User: The target is a Streptomyces SCP2 sterol-binding domain-containing protein.
Target sequence: MTDVDTGYARLATLIRATPDSGLNAALAAGPGGLDTALDTVFAHMASLVDPDRVKGEKGVFQYEITTDEGVKSRWLRVENDTCVAGRGTDDGADITIGIRLADLARLATGQLSGQRAFVTGRMKLKGNAMFGLKLGQWFRRD
Starting minibinder: LHITPEGKKFIREAIKEFKKGELSFEMVANFGFELSKDVGREIYEEAVRKGSKKLMVEFLKILLQ

Co-folded model of the target and the binder:
Amino acid sequence: MTDVDTGYARLATLIRATPDSGLNAALAAGPGGLDTALDTVFAHMASLVDPDRVKGEKGVFQYEITTDEGVKSRWLRVENDTCVAGRGTDDGADITIGIRLADLARLATGQLSGQRAFVTGRMKLKGNAMFGLKLGQWFRRD
Amino acid sequence: LHITPEGKKFIREAIKEFKKGELSFEMVANFGFELSKDVGREIYEEAVRKGSKKLMVEFLKILLQ
């Protein structure tokens, strides 16, 4: 159990209690604002990687998140049997994921399926879209 | 379930790559799991139970209808 998991549990509770229309304000109102909330969400997502499933794999997932404060850029990098999150744009991204903040929050908490979000247009994929299938295999939610 | 033209294009490509052996059964089954809750559930579940590539392709084609 890590400090990331403790901070994420608080955010997950908030997200589940908040309708989509209120999520921008709710996440921005917390300590450190929206940027800190996103740091916590992305650290949690990185912590879900299965080391056995990413063995010998590498890849970069770029996120462009539409928020009331503008577009926030974040990435997840899988390499060396681990996953690291970061701010900004990684030029080496294999796939770029466009998504609204509320939908990202629902993905992170398991309230929205990534596969459903993509095929219904709530999540946009650019680049190697077939690479995106690895997202569901490398990151287990059980 | 309202699949966009972009989503349908992706599914057509996935069928093509799956038939070519470029996608594992597990990758395709994982992609299809949540979608099967809306349509094609029985065929999806049978495809997974049997490990049947043919039935999994049939499921993906239902998503295109």

Reply: All structures and outcomes here are computed, not measured, with each effect drawn from comparing predicted interfaces.

User: In the first trial, the binder changes F to H at position 31. True or false: predicted binding stays about equal?

Reply: False; it is predicted to weaken. In helix 2, F31 rests against the target's Q115, V119 and L133. Histidine hydrogen-bonds to Q115 and the L133 backbone but leaves V119, and binder N30 loses its bond to Q115. Hydrophobic contact seems more valuable here.

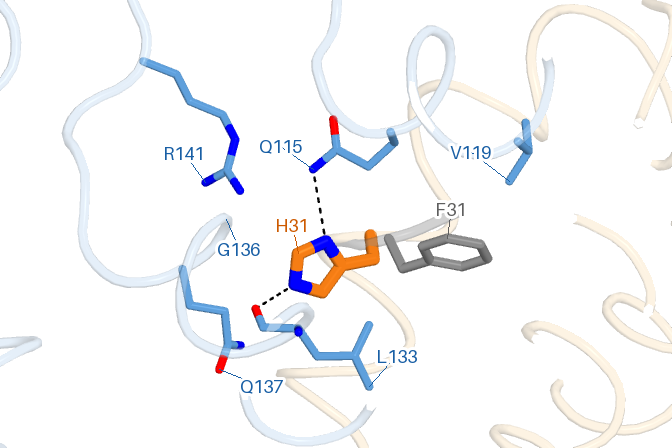
F to H at position 31 near target Q115, V119 and L133, with the old side chain gray, the new orange and target residues blue. In every panel, a dashed line is a polar contact in that particular model; only those that persist from model to model count as bonds in the text.

User: Is looser binding expected after T to L at position 4 with G to V at position 7?

Reply: Yes, looser. Valine in helix 1 adds contact with target F118 and V119. In the opening loop, however, leucine lacks the hydroxyl that T4 offers the V119 backbone. Either mutation could be responsible.

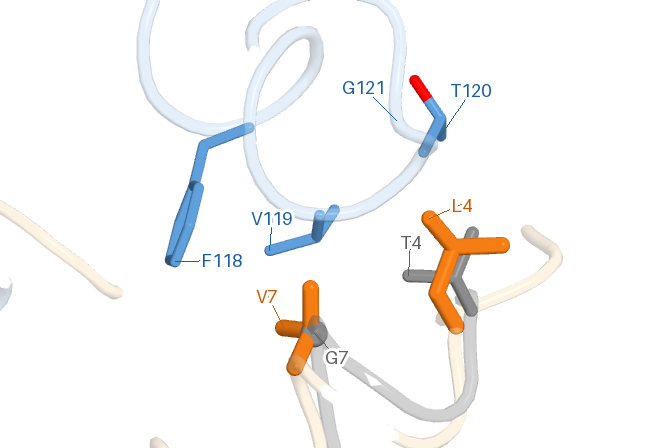
T to L at position 4 and G to V at position 7, beside target F118, V119 and T120.

User: Is F to M at position 10 predicted to strengthen or weaken binding?

Reply: Weaken it. From helix 1, F10 covers the target's hydrophobic F118, A129, M130 and L133. Methionine misses L133, suggesting that a flexible chain covers this patch less well than a broad ring.

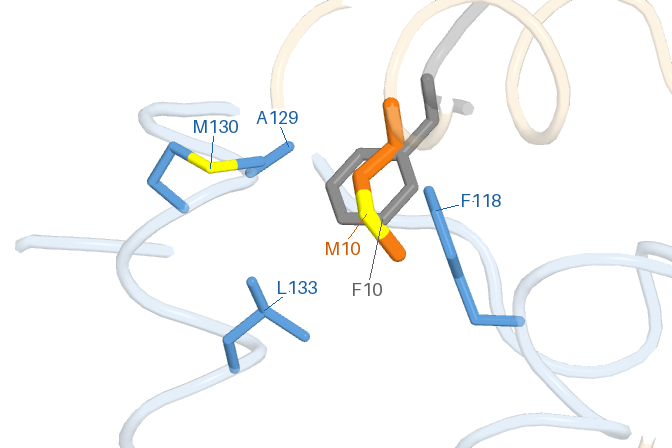
F to M at position 10, with target F118, A129, M130 and L133.

User: Is the predicted effect of F to Y at position 31 enhancing, neutral or detrimental?

Reply: Detrimental. Like histidine, tyrosine keeps target Q115 and L133 but loses V119, and the bond from binder N30 to Q115 disappears. This spot apparently prefers a wholly nonpolar ring.

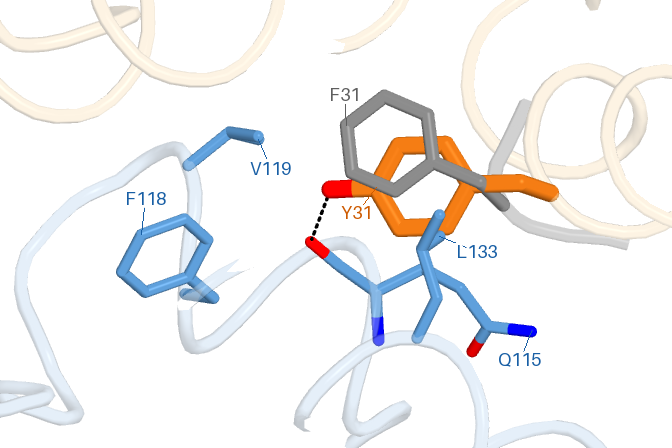
F to Y at position 31, with target Q115, V119 and L133.

User: G to A at position 7 with F to Y at position 59 leaves predicted binding about equal. True or false?

Reply: False; predicted binding improves, making this the current lead. Alanine's methyl settles against target V119, which glycine only grazed, and may also steady the helix. Position 59, in helix 4, stays off the interface. Alanine is the likelier contributor, but the mutations are not separated.

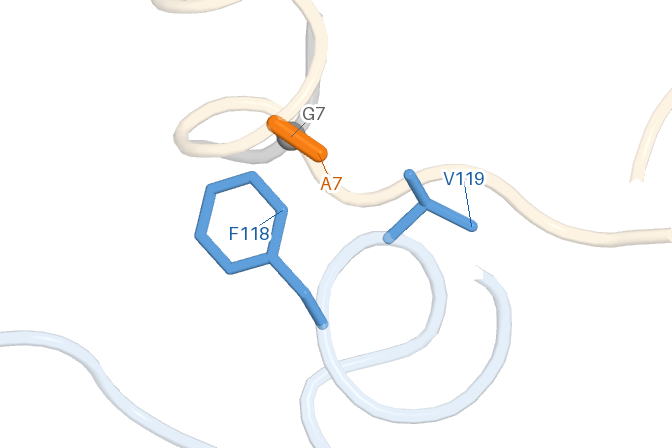
G to A at position 7, beside target F118 and V119.

User: Should we expect a looser hold after H to F at position 2 and F to I at position 10?

Reply: Yes. Loop position 2 only brushes target V119 and T120 either way. The shorter isoleucine keeps F118 and A129 but gives up M130 and L133, a plausible source of the loss.

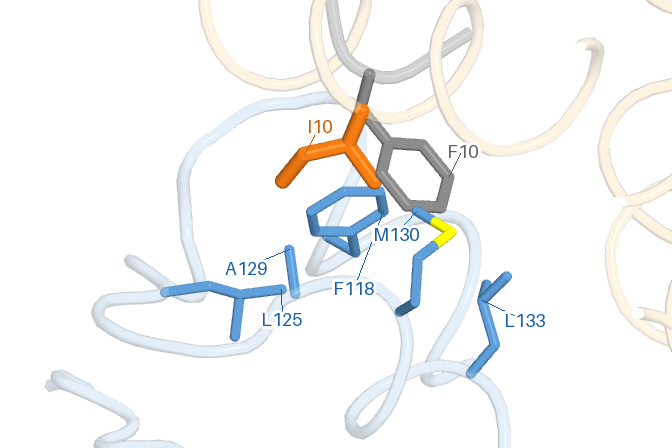
F to I at position 10, with target F118, A129, M130 and L133.

User: Do T to W at position 4 and N to D at position 30 strengthen or weaken predicted binding?

Reply: They weaken it. Tryptophan trades threonine's side-chain bond to target V119 for one to the F118 backbone and reaches G121 and K124. Aspartate, in helix 2, adds a hydrogen bond to Q137. These gains do not explain the decline.

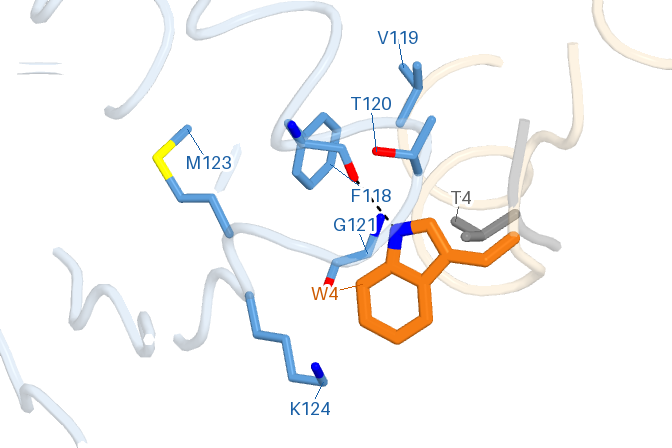
T to W at position 4, near target F118, V119, G121 and K124.

User: How would you classify E to W at position 13, L to K at position 23 and E to R at position 34?

Reply: Strongly detrimental, by prediction. W13 spreads from target M130 to A129 and L133, while binder F10 and A14 lose M130. K23 keeps leucine's contacts but brings charge to hydrophobic M130 and L133. R34 loses a backbone hydrogen bond with target R116 and may repel it. All three could contribute.

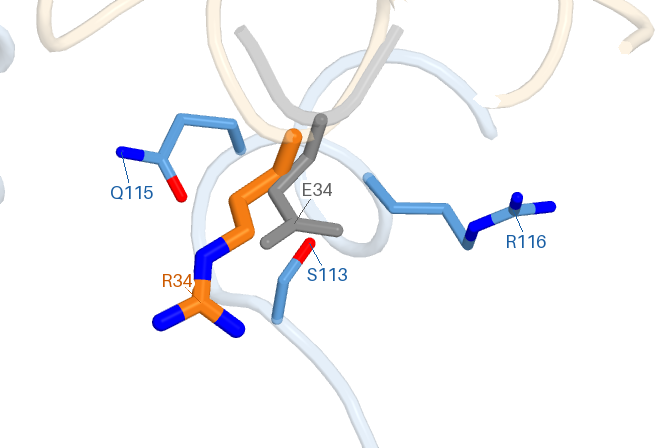
E to R at position 34, near target S113, Q115 and R116.

User: True or false: predicted binding holds steady with F to L at position 10, E to S at position 22 and E to S at position 26?

Reply: False; it weakens. Leucine loses target M130 and L133. Loop position 22 remains away from the target, and S26 in helix 2 gains a hydrogen bond to Q137, which may not offset the lost hydrophobic cover.

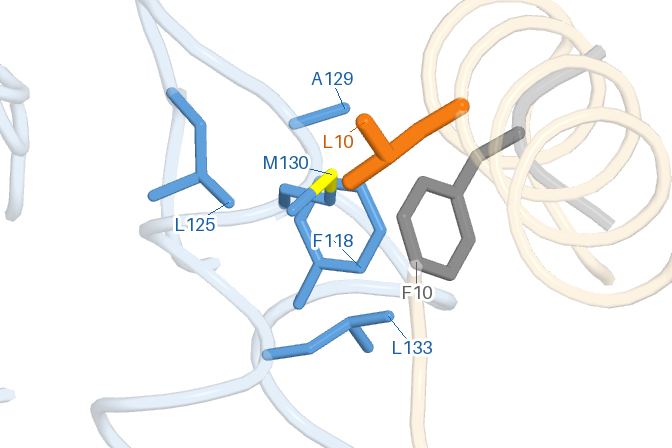
F to L at position 10, beside target F118, A129, M130 and L133.

User: Is binding expected to loosen after A to P at position 7, N to F at position 30 and L to Q at position 35?

Reply: Yes, greatly. The variant cannot be placed reliably on the target, so its contacts are unknown. Proline could disturb helix 1, phenylalanine replaces a polar neighbor of target Q115, and glutamine replaces a hydrophobic partner of V119.

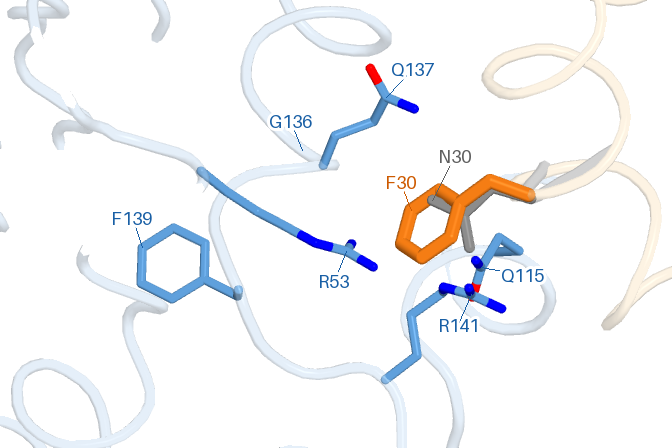
N to F at position 30, laid onto the current lead's pose near target Q115, G136 and Q137.

User: Would E to D at position 22 strengthen or weaken predicted binding?

Reply: Neither; it stays about the same, and the current lead stands. Both acids stay clear of the target. A salt bridge appears between binder E26 and target R53 without evident benefit.

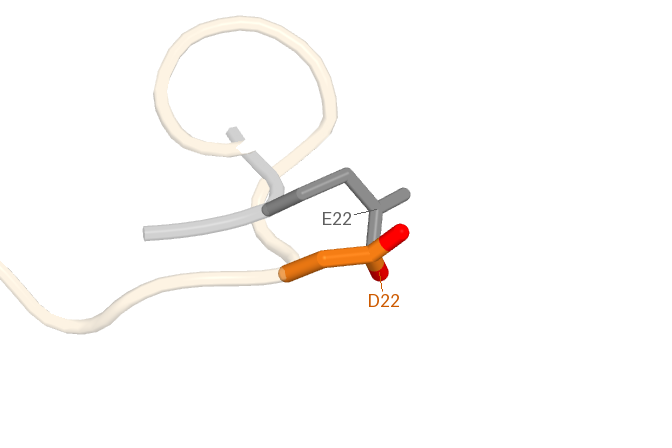
E to D at position 22, with no target residue close enough to draw.

User: What is the predicted effect of T to F at position 4 with K to Y at position 37?

Reply: Strongly detrimental. F4 keeps the backbone pairing with target V119 and reaches G121, but lacks threonine's side-chain bond. Position 37, in helix 2, has no lasting contact either way. Binder F31 also loses V119 and A14 loses M130, suggesting a shifted fit.

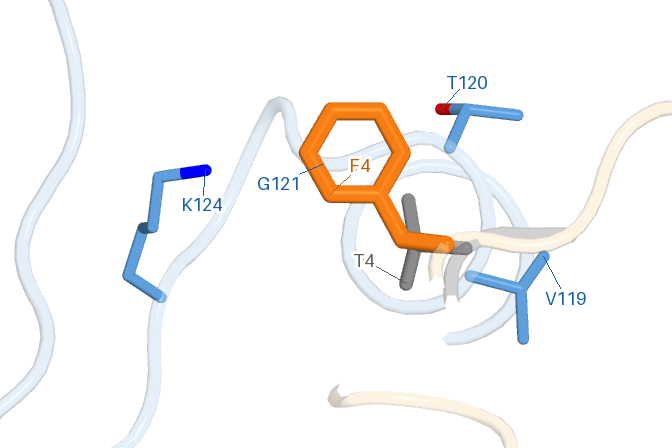
T to F at position 4, near target V119, T120 and G121.

User: F to G at position 10 is predicted to bind about as well as the current lead. True or false?

Reply: False; far worse. Glycine abandons the target's whole patch of F118, A129, M130 and L133, and may loosen helix 1 too. Binder F31 picks up F118, apparently a poor substitute.

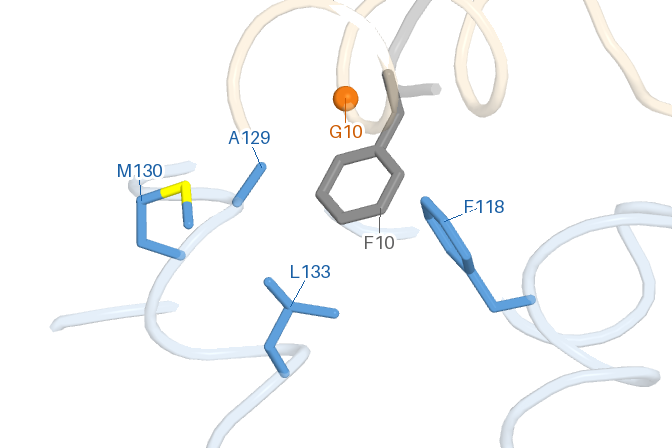
F to G at position 10, facing target F118, A129, M130 and L133.

User: Does F to L at position 10, alone, loosen predicted binding?

Reply: Yes. Leucine retains target F118, A129 and M130 but misses L133, and binder A14 loses M130. Hydrophobicity alone seems insufficient without the ring's reach.

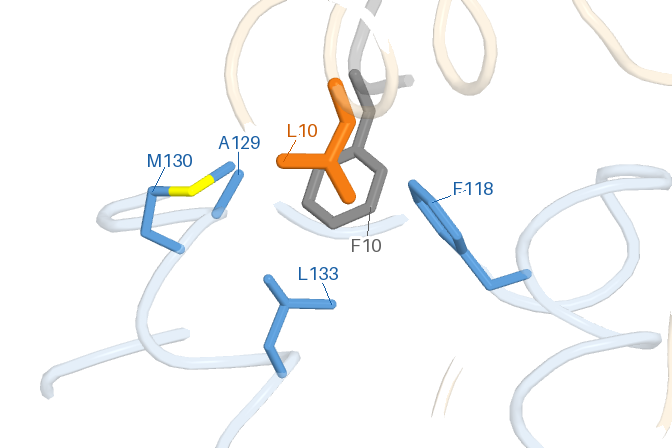
F to L at position 10, with target F118, A129, M130 and L133.

User: Is predicted binding stronger or weaker with H to D at position 2, T to D at position 4 and M to A at position 27?

Reply: Much weaker. D2 remains peripheral. D4 gains a salt bridge to target K124 but loses threonine's side-chain bond to V119. In helix 2, alanine gives up methionine's contact with L133 and only skims Q137. The individual costs are unresolved.

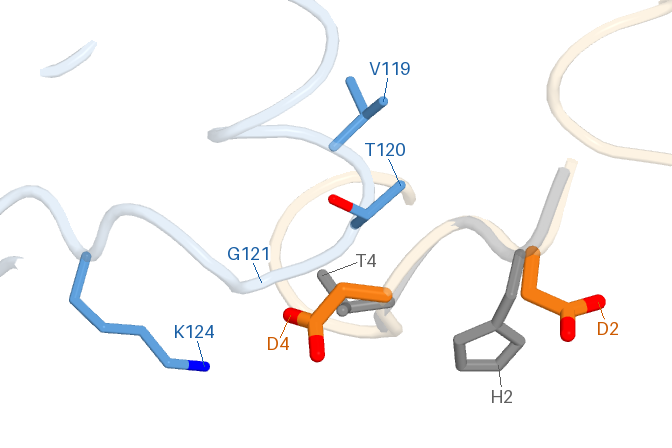
T to D at position 4 and H to D at position 2, near target V119, T120 and K124.

User: Is L to F at position 1 predicted to be enhancing, neutral or detrimental?

Reply: Detrimental. The terminal leucine only skims target R116, V119 and T120, whereas phenylalanine lies against the latter two. The contacts offer no explanation for the loss.

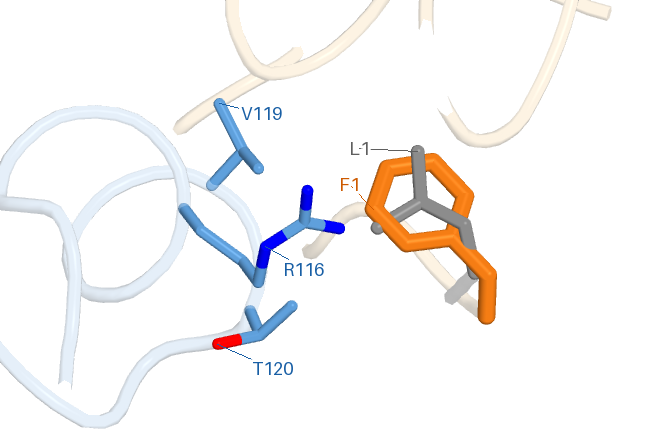
L to F at position 1, near target R116, V119 and T120.

User: True or false: E to K at position 17 leaves predicted binding about equal?

Reply: False; it improves, and this becomes the current lead. Both side chains reach from helix 1 to target M130. Elsewhere, binder E26 forms a salt bridge with R53 and binder F33 meets R141. Lysine's longer hydrocarbon stem or its charge may help, but the contacts do not settle why.

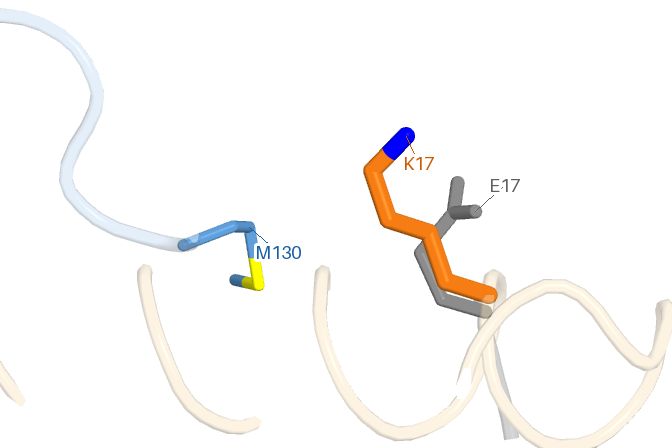
E to K at position 17, beside target M130.

User: Is a looser hold predicted after A to G at position 7, F to M at position 10 and E to D at position 34?

Reply: Yes. Glycine retreats from target F118 and V119, and methionine again covers only part of the patch, this time missing A129. D34 gains a hydrogen bond to S113 and switches its salt bridge from R141 to R116. Lost hydrophobic contact plausibly outweighs that.

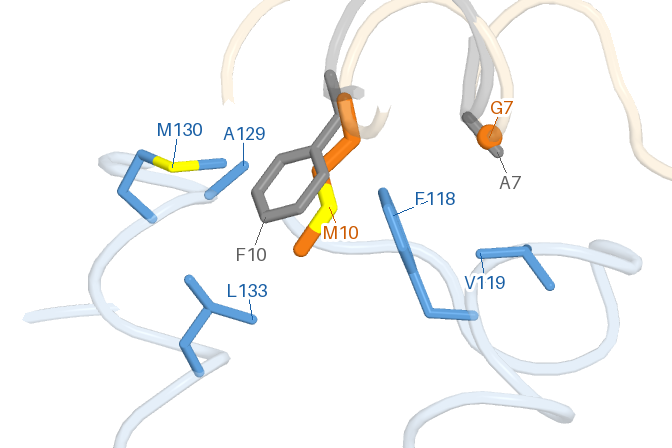
F to M at position 10 and A to G at position 7, with target F118, V119 and A129.

User: Do M to E at position 27, N to Q at position 30 and L to I at position 35 strengthen or weaken predicted binding?

Reply: They strengthen it, giving a new current lead. E27 moves from target L133 to Q137. The longer Q30 trades a backbone bond with Q115 for hydrogen bonds to Q137 and the G136 backbone. I35 keeps V119 but leaves R116. Polar partners may suit the edge around Q137, though no mutation is isolated.

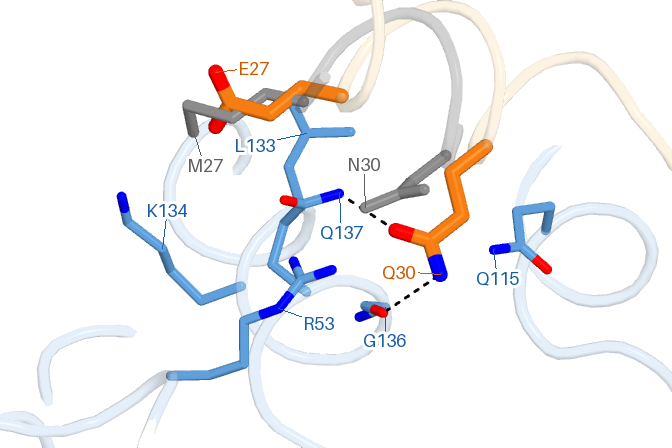
N to Q at position 30 and M to E at position 27, near target Q115, L133, G136 and Q137.

User: Which design is best overall?

Reply: That last one, carrying A7, K17, E27, Q30, I35 and Y59. It is predicted to bind far better than the start, with a confidently modelled interface.
Final sequence: LHITPEAKKFIREAIKKFKKGELSFEEVAQFGFEISKDVGREIYEEAVRKGSKKLMVEYLKILLQ

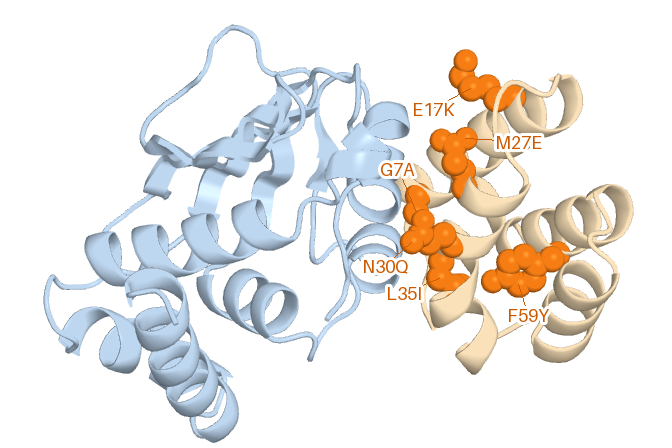
The final complex, with the target pale blue, the binder pale orange and side chains changed from the start as orange spheres.

User: What does this target want from a binder?

Reply: The predictions favor phenylalanine at binder position 10, spanning target F118, A129, M130 and L133, and at 31, against Q115, V119 and L133. Around target V119, they favor a small alanine at 7, an aliphatic residue at 35 and threonine at 4, whose backbone pairs with it, although those positions only changed alongside others.

At the edges, they favor K17 by target M130 and, as part of a joint change, E27 and Q30 by Q137. The binder's acidic E26 and D38 pair with target R53 and R116, with E34 also beside R116.

They argue against nonaromatic replacements at 10, polar rings at 31 and phenylalanine at 1, and more tentatively against bulk at 4, proline at 7 and positive charge at 34. Extra contacts alone do not reliably improve predicted binding.